Client: Which surface of the target, a putative gamma-glutamylcyclotransferase from Euphyllophyta, does this 71-residue minibinder cover?

Target: MSLKVNCGDTHNVFVYGSLLADEVVHVLLKRVPSTAPATLQHYHRFKIKDRVYPTILPVQNKKVTGRVLLDISGVELDILDEFEDVEYTRRDVEVSLMQNSEKLRVHAYVWSNPNDPNLYGEWDFEFTRMISSR

Starting binder: LTYAEQLAIYQKEALGMKEKDLKAFLMIGVGHQHEATDPGEKAMLSKLMEFIVAQMAKLMKERRAAGQPPQ

Backbone model:
Amino acid sequence: MSLKVNCGDTHNVFVYGSLLADEVVHVLLKRVPSTAPATLQHYHRFKIKDRVYPTILPVQNKKVTGRVLLDISGVELDILDEFEDVEYTRRDVEVSLMQNSEKLRVHAYVWSNPNDPNLYGEWDFEFTRMISSR
Amino acid sequence: LTYAEQLAIYQKEALGMKEKDLKAFLMIGVGHQHEATDPGEKAMLSKLMEFIVAQMAKLMKERRAAGQPPQ
Repeated sequence: MSLKVNCGDTHNVFVYGSLLADEVVHVLLKRVPSTAPATLQHYHRFKIKDRVYPTILPVQNKKVTGRVLLDISGVELDILDEFEDVEYTRRDVEVSLMQNSEKLRVHAYVWSNPNDPNLYGEWDFEFTRMISSR
Repeated sequence: LTYAEQLAIYQKEALGMKEKDLKAFLMIGVGHQHEATDPGEKAMLSKLMEFIVAQMAKLMKERRAAGQPPQ
């Protein structure tokens, strides 16, 4: 039995796309962690040409609404890294929790290419519905 | 078609997809499950999403084993 790192190896992750779906999170982590609605300031959630999933990059005076997955283990964080692969880079950011405006330092997956010409518009969950109505 | 038959069709399609296409397929499944009201359809979509994630993990493992160099 490993007793080495229990509560001390926990992470919080801000999510804004596919991981807003509890079903996706459950399939990846085999559980649904506690969550908190949150906003990330000075980022914009983009559509990506020929993809139905979004990304984010820093954009002054924009914000992204999403949620924080709370108390993610190091093993679980590795799983999320693998799922996001090389298209995204994990960065430390600060979010505001929507219920109490508390600031929290969290991980977020940010687009790996900040100058990607394929990013456009503004992504919202309705975009996936429109495309999936095939 | 029954839900079991629909699932089998989607799983067959998923087996032919690359990693990026699987991620797109997963997100489409999320949208369909968000809209679904029938418990049978929701259950089928949950099984499909599980299958898609498993296939993505398999392809990732295969790519890494093929000698993708560290950066």

Consultant: Its second and third helices cover a hydrophobic patch that includes the target's V24, V27, L28 and F83, beside an acidic stretch containing E82, E84 and D85. All structures and binding effects here are computed, not measured.

Client: Does S to Y at position 46 raise, lower or preserve binding?

Consultant: It raises predicted binding. On binder helix 3, serine only grazes target E23, whereas tyrosine lies against target H26 and V27 and hydrogen-bonds to H26. Its longer reach probably helps, though the pose also shifts, bringing binder M27 against target M130 and binder E50 into a salt bridge with target K30. This becomes the working design.

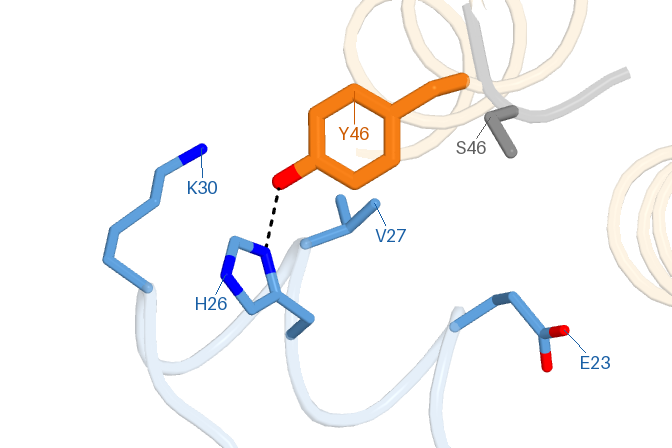
S to Y at position 46, with the old side chain gray, the new one orange, and target E23, H26, V27 and K30 blue. Dashes in these pictures mark polar contacts in a single prediction; a bond that most other predictions lack is treated as absent in the text.

Client: With E to L at position 50, does it bind less well than the working design?

Consultant: Yes, far less well, as modelled. This helix 3 position still touches target V27, but the bridge to target K30 goes, as does binder M27's contact with target M130. A bulky hydrophobe may fit poorly here; the contacts don't settle the cause.

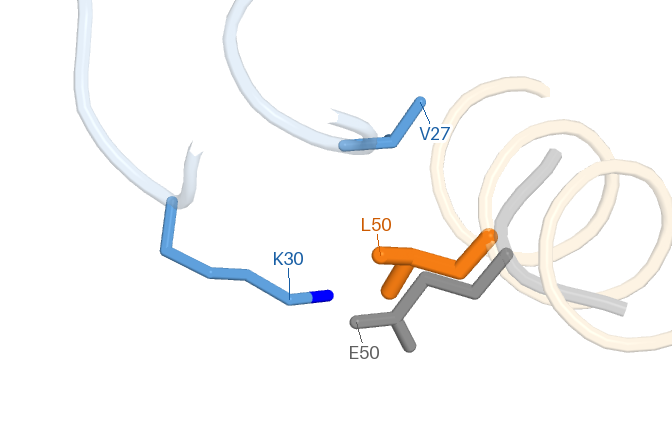
E to L at position 50, beside target V27 and K30.

Client: Would E to I at position 50 make it bind less or more avidly?

Consultant: Much less avidly, by prediction. Isoleucine also keeps target V27 and loses K30, while the pose moves and binder Y46 rests on target E23 instead of H26. Branched, nonpolar bulk seems hard to accommodate, and glutamate stays.

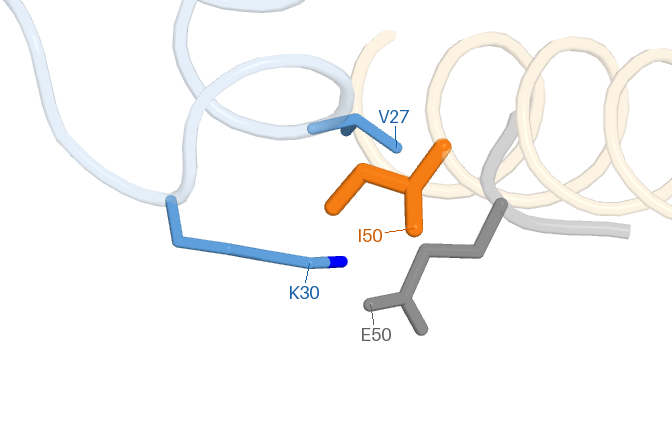
E to I at position 50, beside target V27 and K30.

Client: If I drop L to I at position 26, am I missing a better binder?

Consultant: No, drop it; expected binding declines. From helix 2, both isomers contact target V24 and F83, so the partners don't explain it. Branching nearer the backbone may alter the fit, as other contacts rearrange: binder M27, for instance, trades target M130 for T128.

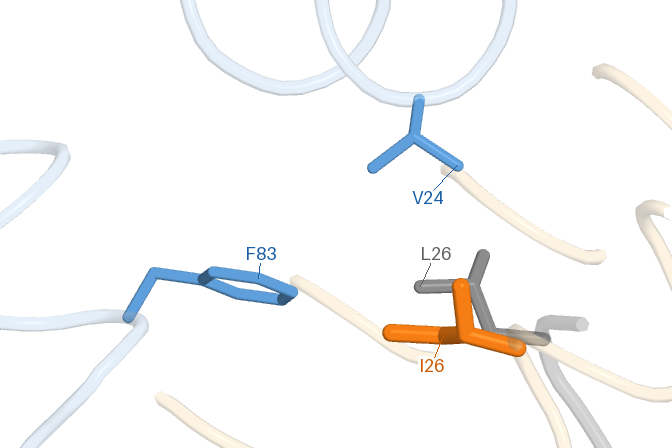
L to I at position 26, with target V24 and F83.

Client: Does M to R at position 56 damage the interface?

Consultant: No, it is predicted to benefit binding. Methionine on helix 3 leans on target F83, while arginine hydrogen-bonds to that residue's backbone. That bond, with a positive charge near the acidic stretch, plausibly outweighs the packing lost elsewhere against target M130 and H26. The working design now carries Y46 and R56.

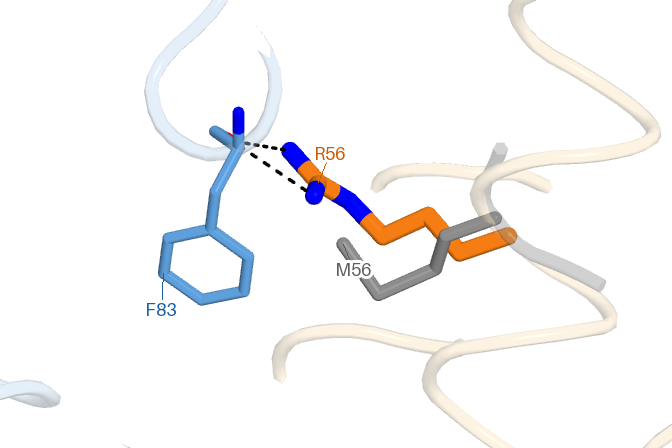
M to R at position 56, with target F83.

Client: What does R to H at position 63 do to binding?

Consultant: It lowers computed binding. Arginine on helix 3 forms a salt bridge with target D85, while histidine finds no lasting partner, probably because it is shorter and mostly uncharged.

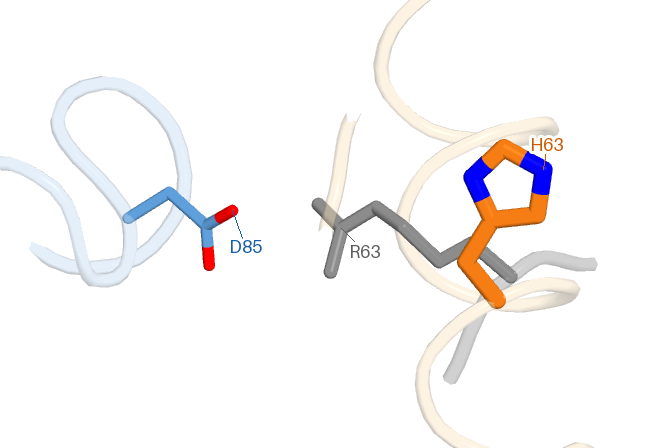
R to H at position 63, with target D85.

Client: Does the design with R to Y at position 64 bind less well?

Consultant: No, about as well, in the prediction. Arginine on helix 3 pairs with target E82 and D85, and tyrosine merely brushes D85 and V86. Those bridges appear dispensable, but with no gain the working design keeps arginine.

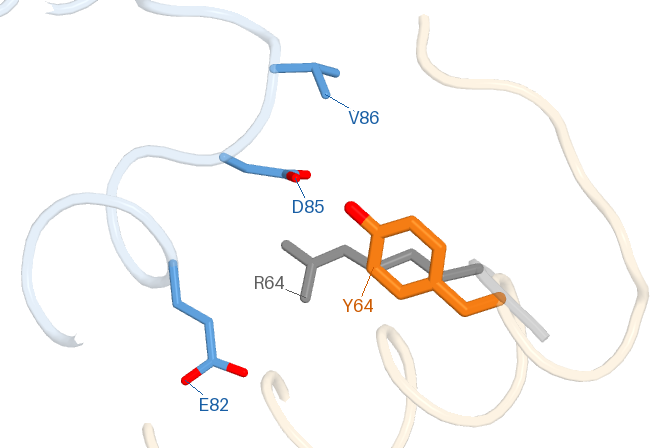
R to Y at position 64, with target E82, D85 and V86.

Client: Is binding less or more avid with R to P at position 56?

Consultant: Far less avid, as predicted. The hydrogen bond to target F83 disappears, and proline makes no stable contact. The pose shifts, with binder K23 switching its salt bridge from target E84 to E87. Lacking a backbone amide hydrogen, proline may also distort helix 3.

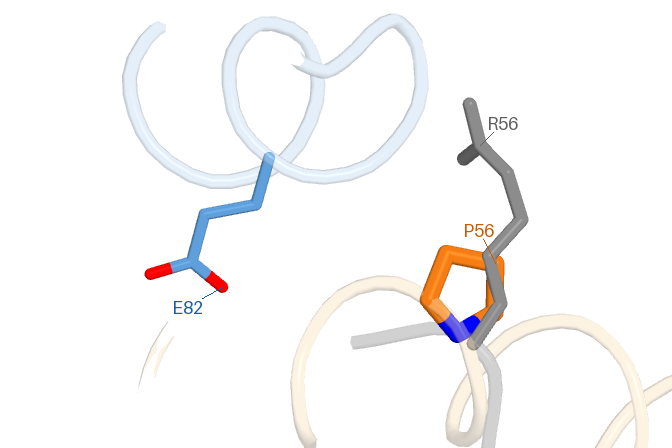
R to P at position 56 near target E82, with the old binder laid onto the new pose.

Client: Would skipping P to I at position 70 mean missing a better binder?

Consultant: No, modelled binding is about the same. In the binder's terminal loop, proline touches target V86, and isoleucine adds E87. Further contacts appear elsewhere without evident benefit, so proline stays.

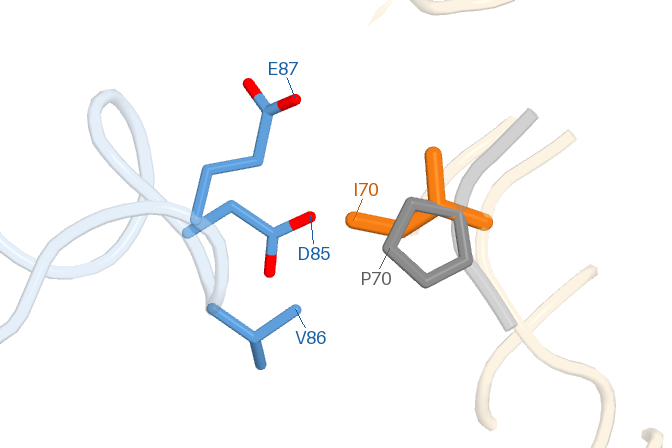
P to I at position 70, with target D85, V86 and E87.

Client: Does E to A at position 50 harm the interface?

Consultant: No, binding is expected to hold. Alanine keeps the contact with target V27 and gives up the bridge to K30. This suggests that leucine and isoleucine suffer more from their shape than from the missing charge, although those designs lack binder R56. The working design retains glutamate.

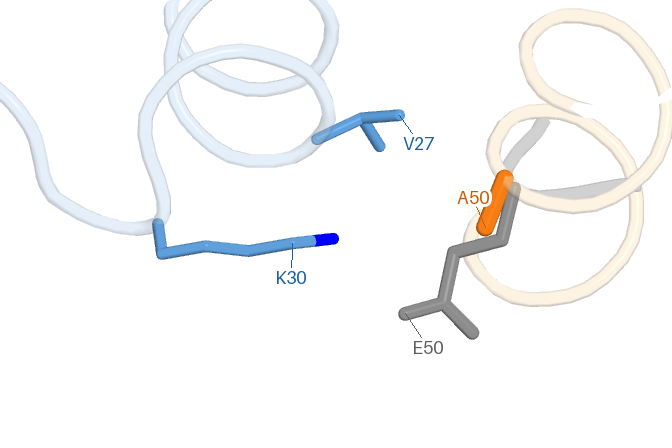
E to A at position 50, with target V27 and K30.

Client: Does M to Y at position 27 raise, lower or preserve binding?

Consultant: It preserves predicted binding. Methionine on helix 2 sits against target S18, V52 and T128. Tyrosine leaves T128, adds G17, Y53 and W123, and hydrogen-bonds to the S18 backbone. There seems to be room for a ring but no reward, so methionine remains.

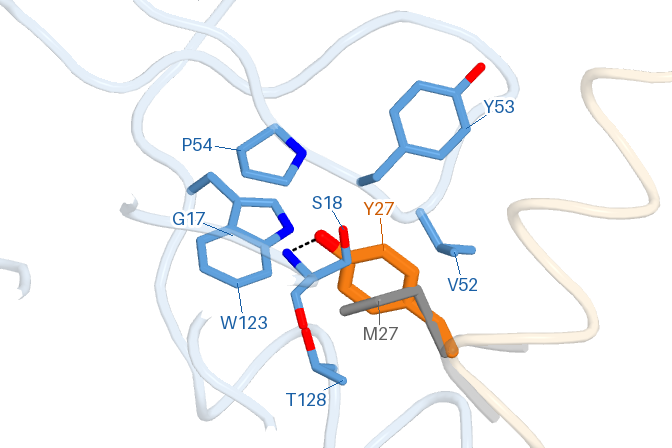
M to Y at position 27, with target G17, S18, V52, Y53 and W123 among the residues drawn.

Client: Does L to A at position 26 leave it binding less well?

Consultant: Yes, computed binding is much weaker. Leucine reaches target V24 and F83, while alanine holds neither and probably leaves a gap over the hydrophobic patch. A new salt bridge from binder E35 to target R129 does not compensate.

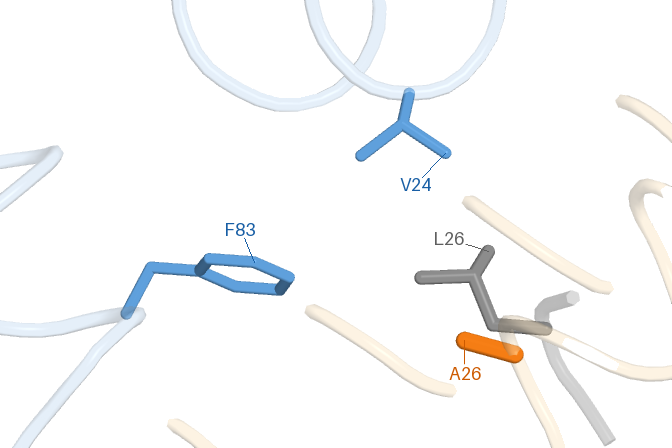
L to A at position 26, with target V24 and F83.

Client: With R to M at position 63, does it bind less or more avidly?

Consultant: Less avidly, the prediction says. The bridge to target D85 is lost, and methionine forms no persistent contact. It is long but neutral, which points to charge as the need here.

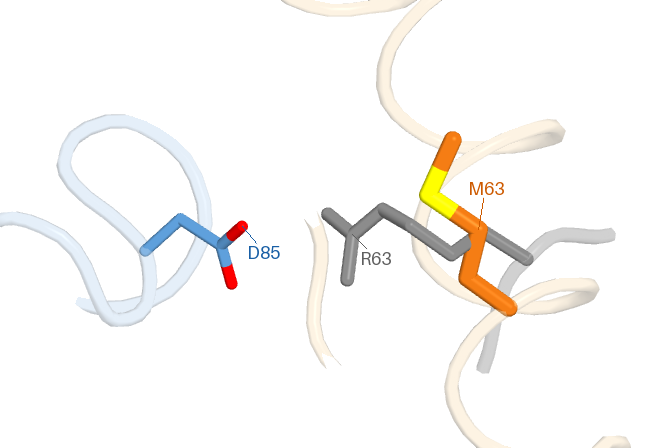
R to M at position 63, with target D85.

Client: If I leave out R to P at position 63, do I miss a better binder?

Consultant: No, predicted binding declines. Proline also loses target D85, while binder R64 parts from target E82 and binder P70 from target V86. The missing salt bridge at 63, common to all three replacements, is the simplest explanation.

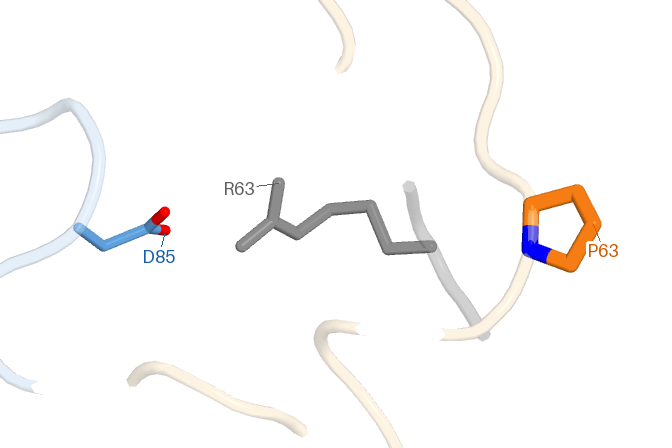
R to P at position 63, with target D85.

Client: Does V to A at position 30 damage the interface?

Consultant: No, modelled binding improves greatly. Valine on helix 2 rests on target A21, whereas alanine only skims A21, E23, V24 and F127. Binder H34 now meets target E23 and F127, so the smaller residue may let the helix settle more snugly. Binder Y46 exchanges its hydrogen bond to target H26 for packing, and binder V53 leaves target V27. The mutation joins the working design.

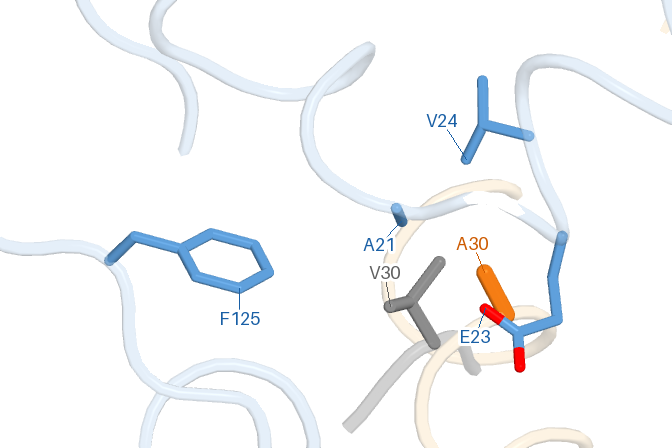
V to A at position 30, with target A21, E23, V24 and F125.

Client: How does R to H at position 64 affect binding?

Consultant: It roughly preserves expected binding. A hydrogen bond to target D85 replaces the bridges to E82 and D85. As with tyrosine, the position seems tolerant, and arginine is kept.

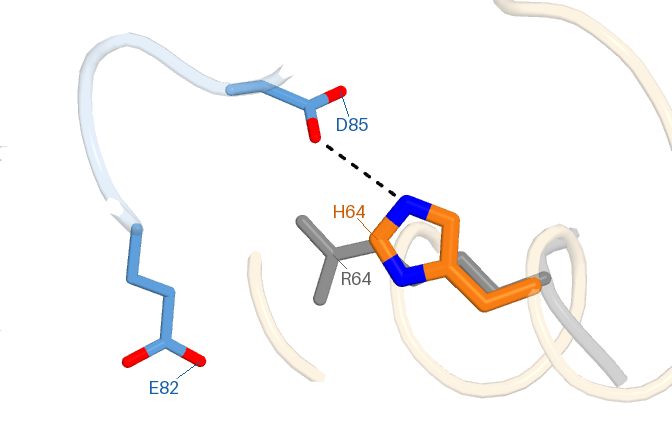
R to H at position 64, with target E82 and D85.

Client: Now that the binder has A30, does E to A at position 50 weaken binding?

Consultant: No, it is predicted to bind about as well. Alanine loses target K30 and only grazes V27, again suggesting that the bridge is optional. The mutation is not carried forward.

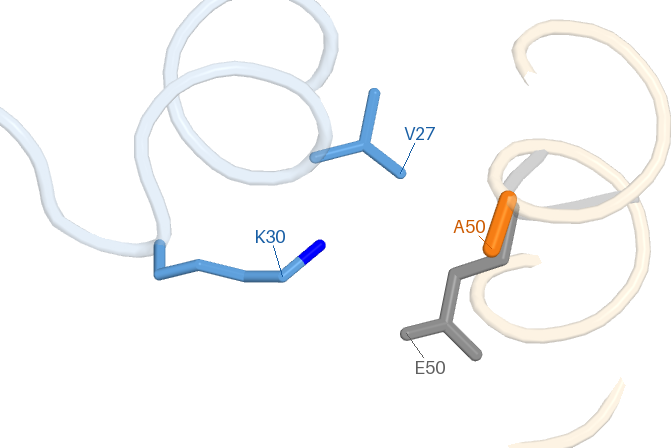
E to A at position 50, shown with target V27 and K30.

Client: Does H to R at position 32 make binding less or more avid?

Consultant: About equally avid, as computed. Histidine on helix 2 lies against target I131, while arginine makes only glancing contact with target R134. Neither contact seems decisive, and histidine stays.

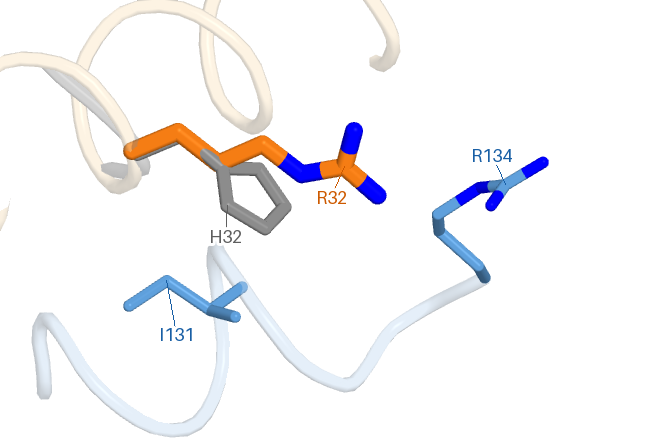
H to R at position 32, with target I131 and R134.

Client: Which design is best overall?

Consultant: The one combining S to Y at position 46, M to R at position 56 and V to A at position 30. It is predicted to bind far better than the start, with a confidently modelled interface.

Final binder: LTYAEQLAIYQKEALGMKEKDLKAFLMIGAGHQHEATDPGEKAMLYKLMEFIVAQRAKLMKERRAAGQPPQ

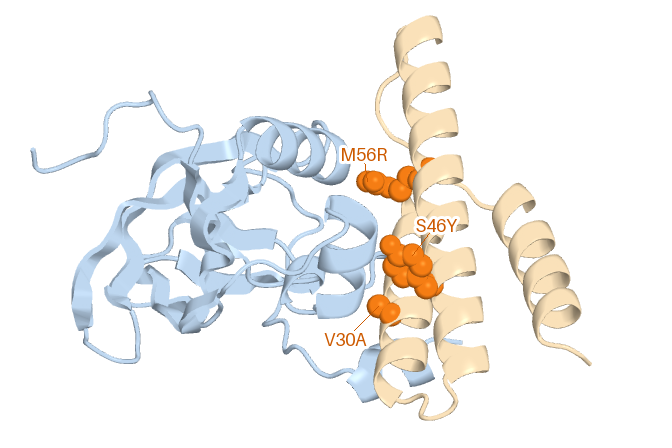
The final complex, with the target pale blue, the binder pale orange, and side chains that differ from the start as orange spheres.

Client: What does this target want from a binder?

Consultant: The predictions favor leucine at binder position 26 against target V24 and F83, a small residue at binder position 30, and tyrosine at 46 over target H26 and V27. Along the acidic stretch, they favor binder arginines at 56, for the target's F83 backbone, and at 63, for its D85.

Binder positions 27, 32, 64 and 70 tolerate the replacements tried, and 50 accepts glutamate or alanine. The predictions argue against leucine or isoleucine at 50, alanine or isoleucine at 26, proline at 56, and giving up the positive charge at 63.